The target is nucleoid-associated protein CL889_04565 from the Terrabacteria group, shown here as a sequence that may be one domain of it: MKWKQPQPKGNRNLLKQAQQIQSQIAKAQEEMDIAKVESSAGGGAVKVIATGKQTIDSITIDPSVIDAEDIDLLQDLIMTAVNDALEKSKALVNERMGAITGGLGLPGIL
The starting binder is a nanobody, numbered sequentially along the chain shown: EVQLVESGGGLVQAGGSLRLSCAASGFIIGRHLTYWYRQAPGKEREWVAAIKRTGKTKYADSVKGRFTISRDNSKNTVYLQMNSLKPEDTAVYYCNVAVTLPTRRIEDYWGQGTQVTVSS

Structure prediction before any mutation:
């Protein structure tokens, strides 16, 4: 005698949860693309704003560090502030995506 | 351990003078860019004077001719001589040193601040 095994109810619940997580990831990526972070160097003599897309939105340079005889200092200040802003941008995105995927336990979501 | 300690703040009458000190430990202050910043209540923090490792100085327009930044490398200390003080100079004064690391990364160090109050 053959009997038909019922479909597990949990498959439909798991698929719905996965679709909700995918939607959360897509929305979060759109939010991060317009998010902004700020870093500075020299106490604020150079300030940099970056986006969640890892682009530079703005650079502000105070005249107090502008000196043709010491361009290396200005370059070091700019590079520090830019690199810090980009690192903050990456950290912000990773933290937001980690909070979504950590609830699922499924690595590798792009 | 890197440390910056400001001192020399206090209460003074308008037209008076104060000398602030920023003593550094754990690094050589004269190799780096030093700022004096100030922050008045309800205002954003603003720079007032800078001294570079070359000894070249710069001043904000509001303090030119009244304030002098200087450095004594034997004491590992930067000073701010404040003359002809005005009530609008009332603020917490902060020492900032922008330390250039061997990787060329700049690391900002701050003191805890010293209060300057100028009464009418």
């Amino acid at each position: 005698m053959k009997w038909k095994q019922p479909q597990p109810k949990g498959n439909r619940n798991l698929l719905k949860q996965a679709q909700q997580i995918q939607s959360q990831i897509a929305k979060a990526q759109e939010e991060m693309d317009i998010a902004k972070v700020e870093s500075s160097a020299g106490g604020g003599a150079v300030k940099v704003i970056a986006t969640g897309k890892q682009t530079i939105d703005s650079i502000t340079i105070d005249p107090s560090v502008i000196d043709a005889e010491d361009i290396d200092l200005l370059q070091d200040l700019i590079m520090t502030a830019v690199n810090d802003a980009l690192e903050k941008s990456k950290a912000l995105v990773n933290e937001r995506m980690g909070a979504i995927t950590g609830g699922l336990g499924l690595p590798g979501i792009l | 351990e890197v440390q910056l300690v400001e001192s020399g703040g206090g209460l003074v009458q308008a037209g008076g003078s104060l000398r602030l000190s920023c003593a550094a430990s754990g690094f050589i202050i004269g190799r780096h860019l030093t700022y004096w910043y100030r922050q008045a209540p309800g205002k954003e923090r603003e720079w007032v004077a800078a001294i570079k490792r070359t000894g070249k100085t710069k001043y904000a327009d509001s303090v030119k001719g009244r304030f002098t930044i200087s450095r004594d490398n034997s004491k590992n200390t930067v000073y701010l001589q404040m003359n002809s003080l005005k009530p609008e100079d009332t603020a917490v004064y902060y020492c900032n040193v922008a330390v250039t690391l061997p990787t060329r990364r700049i690391e900002d160090y701050w003191g805890q601040g010293t209060q300057v109050t100028v009464s009418s």
The complexes described here are predicted structures, and every verdict on binding is computed from such models, not measured at the bench.

The first mutant carries a single replacement in CDR3 of the starting design, Thr100 to Arg. Thr100 makes only marginal contact with the target's Asp76. When Arg100 is introduced, the complex with the target is predicted to be tighter. The modelled arginine forms salt bridges with the target's Asp70 and Asp76 and lies against Asp72 and Leu73, while the binder's Tyr35 gives up its packing on Val65. The likely reason is charge: a positive side chain now faces a cluster of aspartates. Arg100 is carried forward, and this mutant becomes the parent.

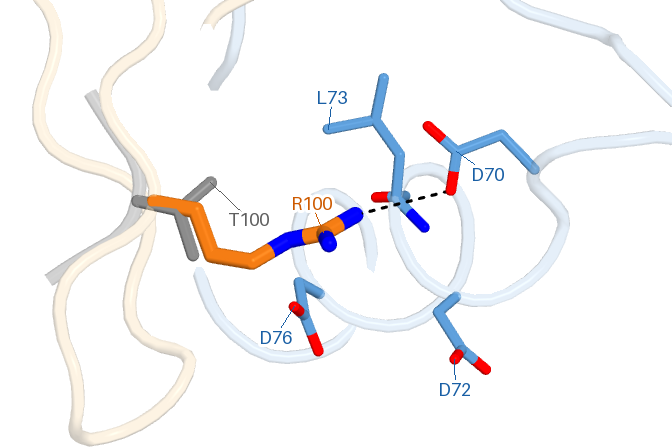
Close-up of Thr100 to Arg, with the old side chain in gray, the new one in orange and the target's Asp70, Asp72, Leu73 and Asp76 in blue. The close-ups each come from a single predicted structure, whose polar contacts are dashed; some don't hold up in repeat predictions, and the text doesn't count them.

The second mutant combines Leu33 to Ile in CDR1 with Ala98 to Val and Arg104 to Glu in CDR3. In the parent, Leu33 packs on the target's Leu73, Ala98 grazes Gly42, and Arg104 both packs on Asp76 and forms a salt bridge with it. Benchmarked against the parent, the triple mutant is predicted to rank far lower for binding. The model gives no reliable placement for it, so its new contacts cannot be read. Glu104 would set a negative charge near the negative Asp76, a plausible source of repulsion, but the three replacements are not separated. The parent is unchanged.

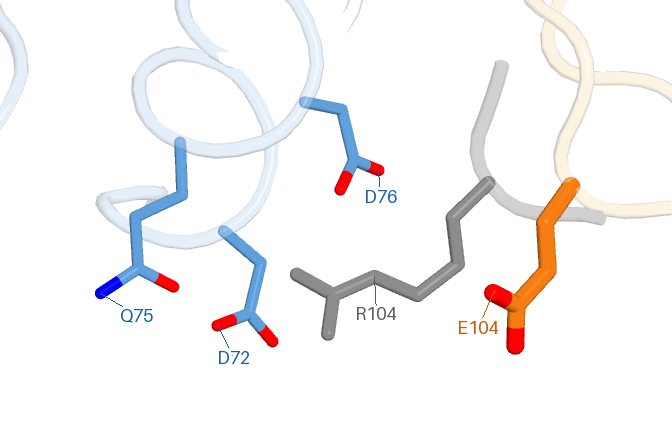
Close-up of Arg104 to Glu, laid onto the earlier design's pose, with the target's Asp72, Gln75 and Asp76.

The third mutant replaces Leu33 with Asn in CDR1, Arg53 with Lys in CDR2 and Arg105 with Thr in CDR3. Leu33 packs on Leu73 of the target, Arg53 forms a salt bridge with Asp70, and Arg105 packs on Thr80 and pairs with Asp84. With these three replacements, the binder is expected to bind far less tightly. Asn33 still packs on Leu73 and adds a hydrogen bond to Asp70, and Lys53 keeps its salt bridge with Asp70. Thr105, however, only brushes Thr80. The binder's Tyr35 and Trp47 also lose their hydrogen bonds to Ser64 and Asp62, and Tyr35 trades packing on Ala45 for packing on Val65. The missing positive charge opposite Asp84 may contribute, though the set cannot be untangled. The parent stays in place.

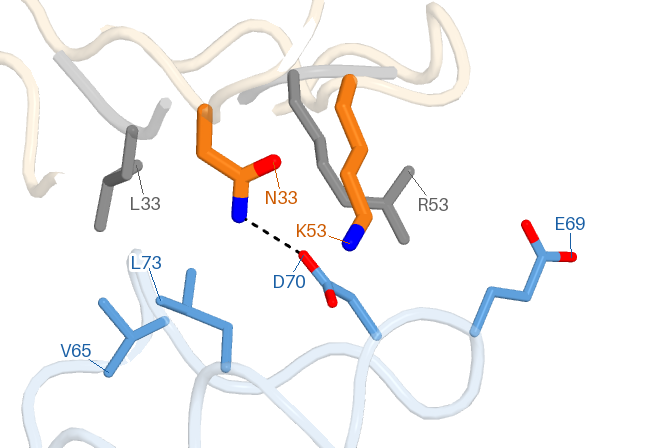
Close-up of Leu33 to Asn and Arg53 to Lys, with the target's Val65, Glu69, Asp70 and Leu73.

The fourth mutant tests position 33 alone, with Leu33 to Tyr. The parent's leucine packs on the target's Leu73. Carrying Tyr33, the binder is probably a much weaker binder than the parent. No trustworthy pose emerges, so the contacts themselves offer no explanation. Tyrosine is larger than leucine and carries a polar hydroxyl, and the likeliest inference is that it suits this hydrophobic spot poorly. Because nothing else changes, the predicted loss belongs to this replacement. Leu33 is retained.

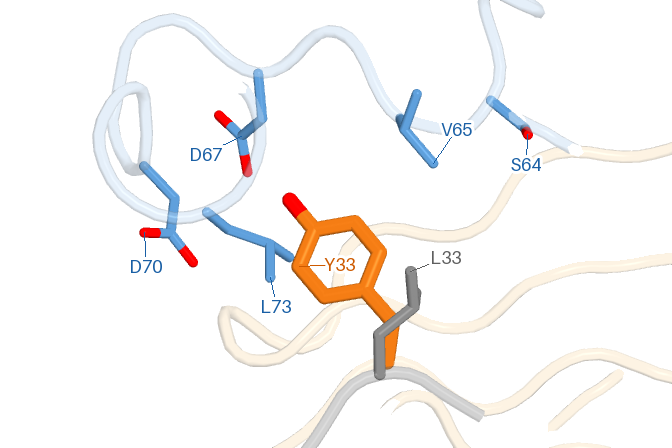
Close-up of Leu33 to Tyr, with the target's Ser64, Val65, Asp67, Asp70 and Leu73.

The fifth mutant changes Lys52 to Asn in CDR2. The lysine packs on the target's Asp67, forms a salt bridge with it and hydrogen-bonds to the backbone of Ile66. Annotation for the binder: Asn52 is predicted to make it bind the target about as well as before. The shorter, neutral side chain keeps a hydrogen bond to Asp67, while elsewhere Arg100 loses its salt bridge with Asp70 and its packing on Leu73. The inference is that a positive charge at position 52 is not essential. With no predicted gain, Lys52 stays in the parent.

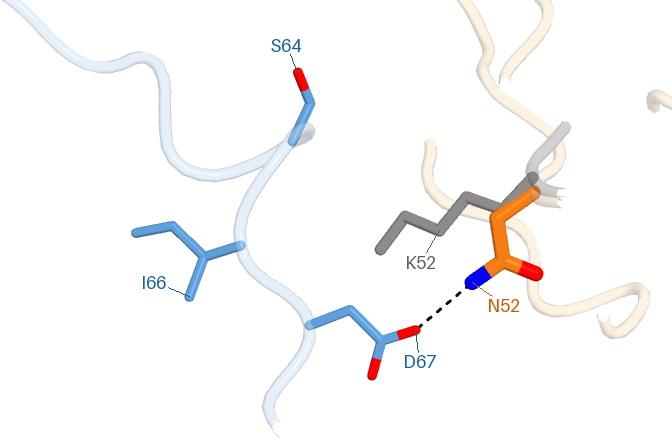
Close-up of Lys52 to Asn, with the target's Ser64, Ile66 and Asp67.

The sixth mutant joins Arg53 to Asn in CDR2 with Arg104 to His and Ile106 to Tyr in CDR3. Arg53 forms a salt bridge with the target's Asp70, and Arg104 packs on and pairs with Asp76. Ile106 packs on Asp76, Leu77 and Thr80, and its backbone hydrogen-bonds to Thr80. When the three replacements are introduced together, the complex with the target is predicted to be far weaker. The interface is not modelled with confidence, so no new contacts can be named. Asn53 cannot supply the charge that pairs with Asp70, which may be part of the cost, but no single replacement can be blamed. The parent carries on unaltered.

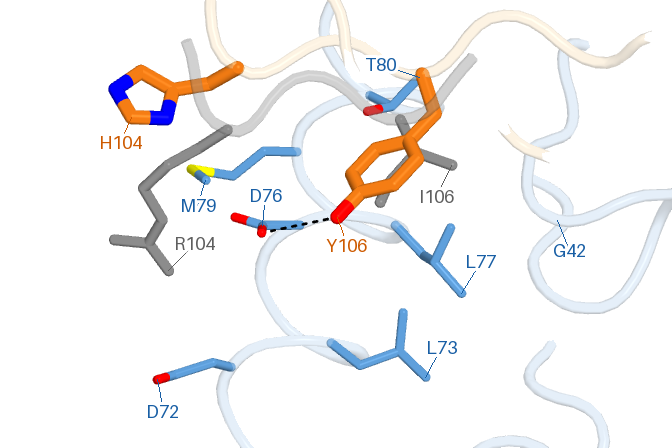
Close-up of Ile106 to Tyr and Arg104 to His, with the target's Gly42, Asp72, Leu73, Asp76, Leu77, Met79 and Thr80.

The seventh mutant makes two replacements in CDR2, Lys52 to Leu and Lys56 to Ile. Lys52 has the contacts with Ile66 and Asp67 described above, and Lys56 forms salt bridges with the target's Asp67 and Glu69. Benchmarked against the parent, the double mutant is predicted to rank higher for binding. Leu52 still packs on Asp67, and Ile56 hardly reaches it. Arg53 gains packing on Leu73 and Lys58 a hydrogen bond to the backbone of Ser64, while Arg100 keeps only its contact with Asp76. The contacts do not fully explain a gain that costs several salt bridges; perhaps those lysine pairs contribute little. The two replacements are not separated, and both are carried forward in the new parent.

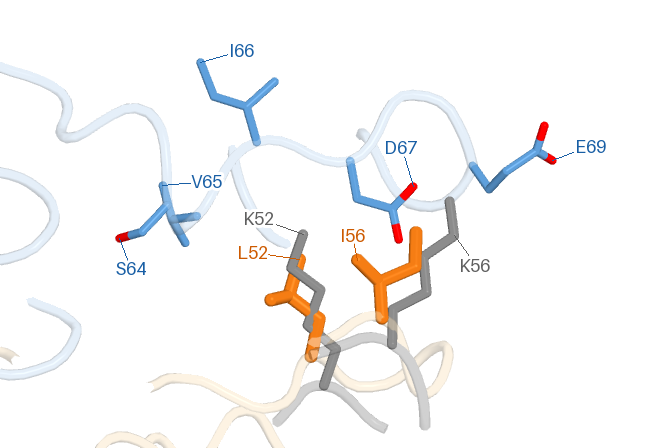
Close-up of Lys52 to Leu and Lys56 to Ile, with the target's Ser64, Val65, Ile66, Asp67 and Glu69.

The eighth mutant combines Thr57 to Ile in CDR2 with Thr103 to Ser and Arg104 to Gly in CDR3. Neither threonine has a steady contact with the target, whereas Arg104 packs on Asp76 and forms a salt bridge with it. With this trio, the binder is expected to bind more tightly. Ile57 and Ser103 remain without steady contacts, and Gly104 only skims Asp76 and Thr80. Leu33 gains packing on Val65 and Thr54 on Glu69, while Ile106 loses its packing on Thr80. Since Arg100 still pairs with Asp76, a second arginine there may be redundant, although the gain cannot be assigned to one replacement. All three enter the new parent.

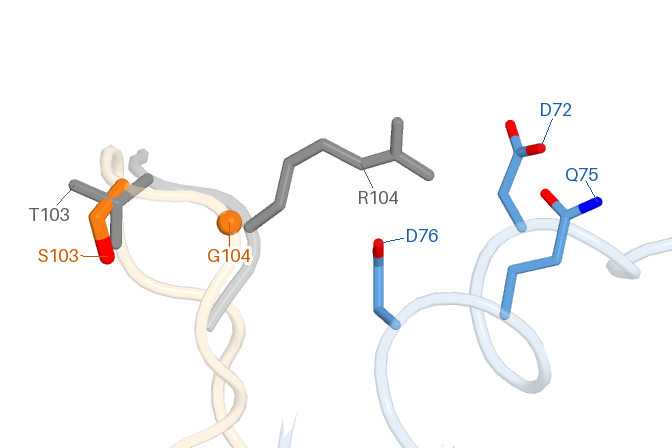
Close-up of Arg104 to Gly and Thr103 to Ser, with the target's Asp72, Gln75 and Asp76.

The ninth mutant has one replacement, Lys58 to Leu, in CDR2. Lys58 packs on the target's Ser64, and its side chain hydrogen-bonds to the backbone of Pro63, Ser64 and Ile66. Carrying Leu58, the binder is probably a much weaker binder than the parent. The modelled interface is no longer dependable, so replacement contacts cannot be listed. Leucine's side chain cannot form hydrogen bonds, which is the likely reason, and here the effect rests on a single replacement. Lys58 is kept.

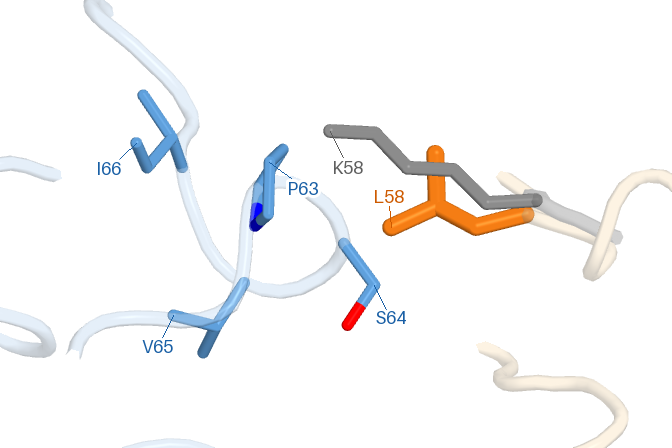
Close-up of Lys58 to Leu, laid onto the earlier design's pose, with the target's Pro63, Ser64, Val65 and Ile66.

The tenth mutant pairs Leu52 to Ala in CDR2 with Ile106 to Lys in CDR3. Leu52 packs on the target's Asp67. Ile106 packs on Asp76 and Leu77, with its backbone hydrogen-bonded to Thr80. Annotation for the binder: the pair is predicted to make it bind the target far worse. Again the model is too uncertain to show what the new side chains touch. Lys106 would place a charge beside the hydrophobic Leu77, a probable penalty, but the contribution of Ala52 is unknown. The parent remains as it is.

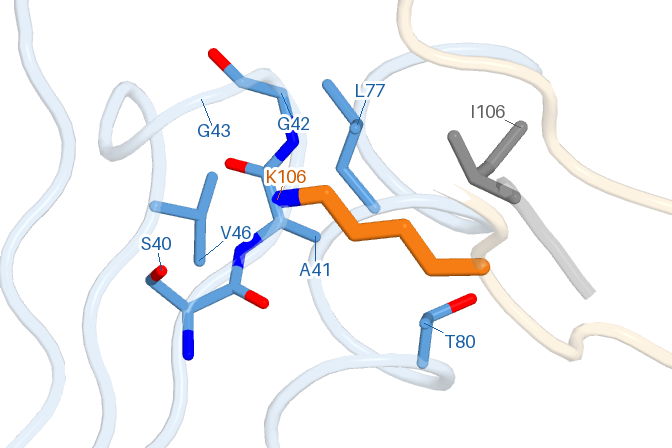
Close-up of Ile106 to Lys, laid onto the earlier design's pose, with the target's Ser40, Ala41, Gly42, Gly43, Val46, Leu77 and Thr80.

The eleventh mutant brings together Leu33 to Met in CDR1 and Gly104 to Ser and Arg105 to Met in CDR3. Leu33 packs on the target's Val65 and Leu73, Gly104 makes slight contact with Asp76 and Thr80, and Arg105 packs on Thr80 and pairs with Asp84. When all three are introduced, the complex with the target is predicted to be far weaker. Met33 keeps both of leucine's contacts and adds Leu77, and Ser104 and Met105 each touch Thr80 lightly. Tyr35 gains a hydrogen bond to the backbone of Val65 but loses packing on Ala45, and Ile106 gains packing on Thr80. The lost charge pair with Asp84 is a reasonable suspect, not an isolated cause. The parent is untouched.

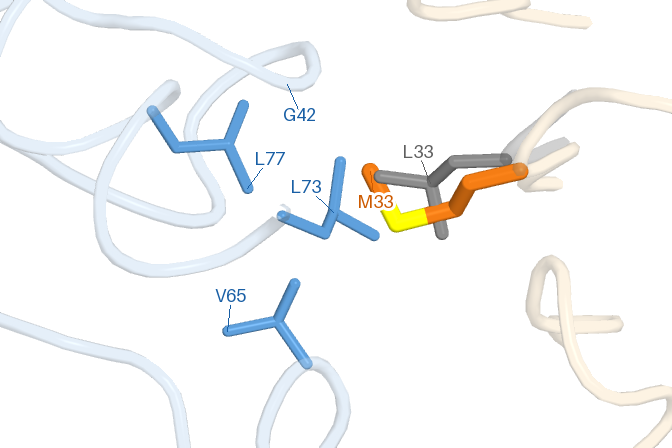
Close-up of Leu33 to Met, with the target's Gly42, Val65, Leu73 and Leu77.

The twelfth mutant changes Leu33 to Phe in CDR1, and Arg100 to Gly and Asp108 to Gln in CDR3. Leu33 packs on the target's Val65 and Leu73, and Arg100 forms a salt bridge with Asp76. Asp108 packs on Gly42, and its side chain hydrogen-bonds to the backbone of Gly42 and Gly43. Benchmarked against the parent, this mutant is predicted to rank far lower for binding. Its pose is unreliable, leaving the new contacts undefined. Gly100 has no side chain to pair with Asp76, which may explain part of the loss, but the three changes arrive together. None is adopted.

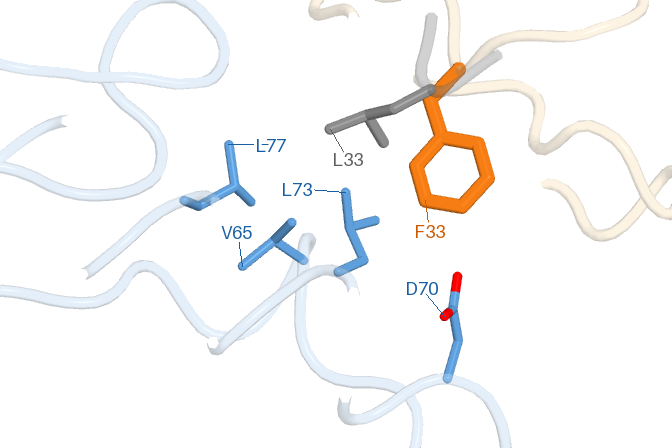
Close-up of Leu33 to Phe, laid onto the earlier design's pose, with the target's Val65, Asp70, Leu73 and Leu77.

The thirteenth mutant combines Lys58 to Arg in CDR2 with Gly104 to Ser and Arg105 to Lys in CDR3. Lys58 holds the backbone of Pro63, Ser64 and Ile66, Gly104 lies at the edge of Asp76 and Thr80, and Arg105 packs on Thr80 and pairs with Asp84. With these replacements, the binder is expected to bind about as tightly as the parent. Arg58 reproduces all of lysine's contacts, and Ser104 matches glycine's slight ones. Lys105 touches Thr80 only lightly and shows no salt bridge, while Ile106 gains packing on Thr80. The simplest inference is that positive charge is conserved at both 58 and 105. The parent is kept.

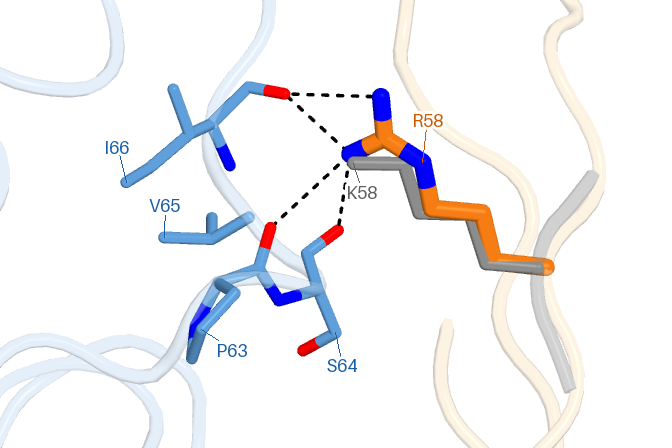
Close-up of Lys58 to Arg, with the target's Pro63, Ser64, Val65 and Ile66.

The fourteenth mutant replaces Tyr35 with Leu in CDR1 and Arg105 with Met in CDR3. Tyr35 packs on the target's Ala45 and Ser64 and hydrogen-bonds to Ser64; Arg105 packs on Thr80 and pairs with Asp84. Carrying both replacements, the binder is probably a weaker binder than the parent. Leu35 makes only faint contact with Gly42 and Val65, whereas Met105 packs on Met79 and Thr80. Trp47 loses its contacts with Asp62, and Lys58 its hydrogen bond to the backbone of Ser64; Thr54 gains packing on Asp70 and Ile106 on Thr80. Both new side chains lack the polar or charged group of the old ones, which probably matters, though their shares are unknown. The parent holds.

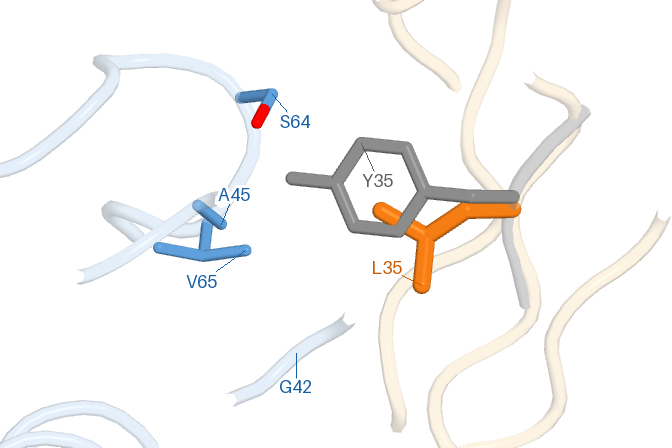
Close-up of Tyr35 to Leu, with the target's Gly42, Ala45, Ser64 and Val65.

The fifteenth mutant places Lys58 to Arg in CDR2 alongside Glu107 to Arg in CDR3. Lys58 has the backbone hydrogen bonds already described, and Glu107 has no steady contact with the target. Annotation for the binder: the two replacements are predicted to make it bind the target about as well as before. Arg58 again preserves every contact of the lysine, and Arg107 touches nothing consistently. Like charge at 58 and a position away from the contacts at 107 probably account for the neutral result. The parent does not change.

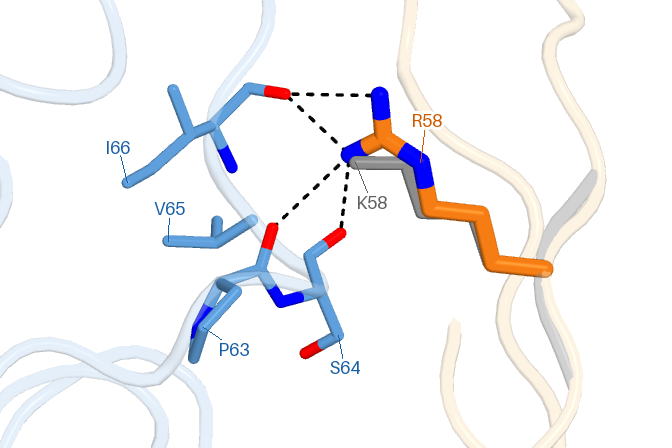
Close-up of Lys58 to Arg, with the target's Pro63, Ser64, Val65 and Ile66.

The sixteenth mutant makes two CDR3 replacements, Arg100 to Trp and Asp108 to Asn. Arg100 forms a salt bridge with the target's Asp76, and Asp108 hydrogen-bonds to the backbone of Gly42 and Gly43 while packing on Gly42. When both are introduced, the complex with the target is predicted to be far weaker. No confident arrangement is available to show the new contacts. Tryptophan is neutral and cannot replace arginine's charge pairing, a likely factor, but Asn108 may matter as well. Both original residues stay in the parent.

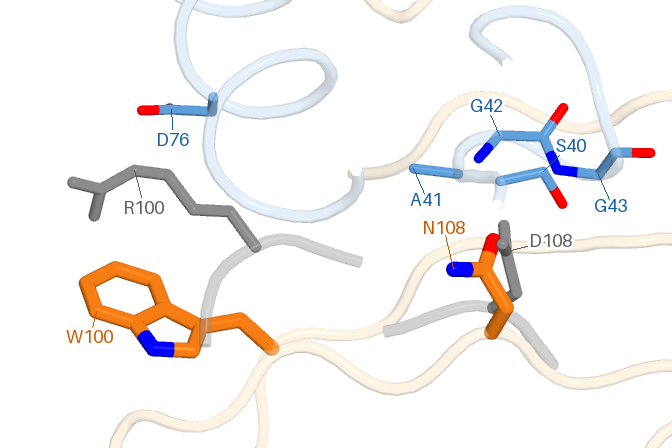
Close-up of Asp108 to Asn and Arg100 to Trp, laid onto the earlier design's pose, with the target's Ser40, Ala41, Gly42, Gly43 and Asp76.

The seventeenth mutant unites Tyr35 to Leu in CDR1 with Ile106 to Tyr and Asp108 to Asn in CDR3. Tyr35 packs on the target's Ala45 and Ser64 and hydrogen-bonds to Ser64. Ile106 packs on Asp76 and Leu77, with its backbone bonded to Thr80, and Asp108 holds the backbone of Gly42 and Gly43. Benchmarked against the parent, the triple mutant is predicted to rank far lower for binding. The model does not resolve its interface well enough to describe. Leu35 lacks the hydroxyl needed for tyrosine's hydrogen bond, one probable loss among three inseparable changes. The parent is retained.

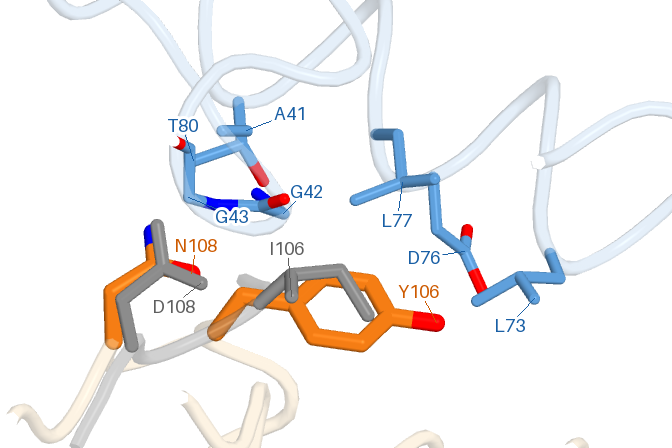
Close-up of Ile106 to Tyr and Asp108 to Asn, laid onto the earlier design's pose, with the target's Ala41, Gly42, Gly43, Leu73, Asp76, Leu77 and Thr80.

The best design overall is therefore the eighth mutant, which carries Leu52, Ile56, Ile57, Arg100, Ser103 and Gly104 and is predicted to bind far better than the starting nanobody: EVQLVESGGGLVQAGGSLRLSCAASGFIIGRHLTYWYRQAPGKEREWVAAILRTGIIKYADSVKGRFTISRDNSKNTVYLQMNSLKPEDTAVYYCNVAVRLPSGRIEDYWGQGTQVTVSS

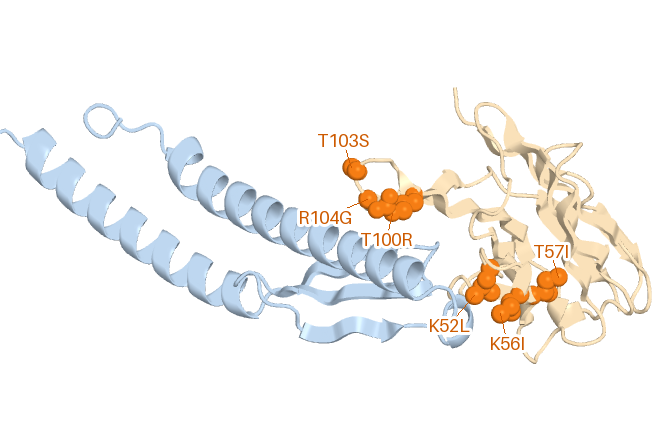
The whole final complex, with the target in pale blue, the binder in pale orange and the side chains that differ from the start as orange spheres.

For this target, the predictions favor a binder that matches a hydrophobic patch, an acidic surface and exposed backbone with different side chains. Position 33 favors leucine against the target's Val65 and Leu73; tyrosine fails there on its own, and the other substitutes fail only in combinations. Position 58 needs a positive side chain that can hydrogen-bond to the backbone of Pro63, Ser64 and Ile66: arginine substitutes well for lysine, and leucine does not.

Arginine at 100 is favored opposite Asp76, and its introduction is a clear single-replacement gain. Position 105 appears to want a positive charge near Asp84, since lysine is tolerated while threonine and methionine appear only in weaker mutants. Arg53, which pairs with Asp70, is also best kept, though its replacements are never tested alone. More charge is not always better: asparagine is tolerated at 52, the better-ranked design has leucine at 52 and isoleucine at 56, and glycine is acceptable at 104 once Arg100 is present.

Tyr35, Ile106 and Asp108 are prudent to preserve for their contacts with Ser64, Leu77 and the Gly42–Gly43 backbone, respectively. Every mutant that alters them is predicted to be weaker, but always with other changes present. The things to avoid are a bulky tyrosine at 33, loss of hydrogen bonding at 58 and, more tentatively, loss of positive charge at 100 or 105.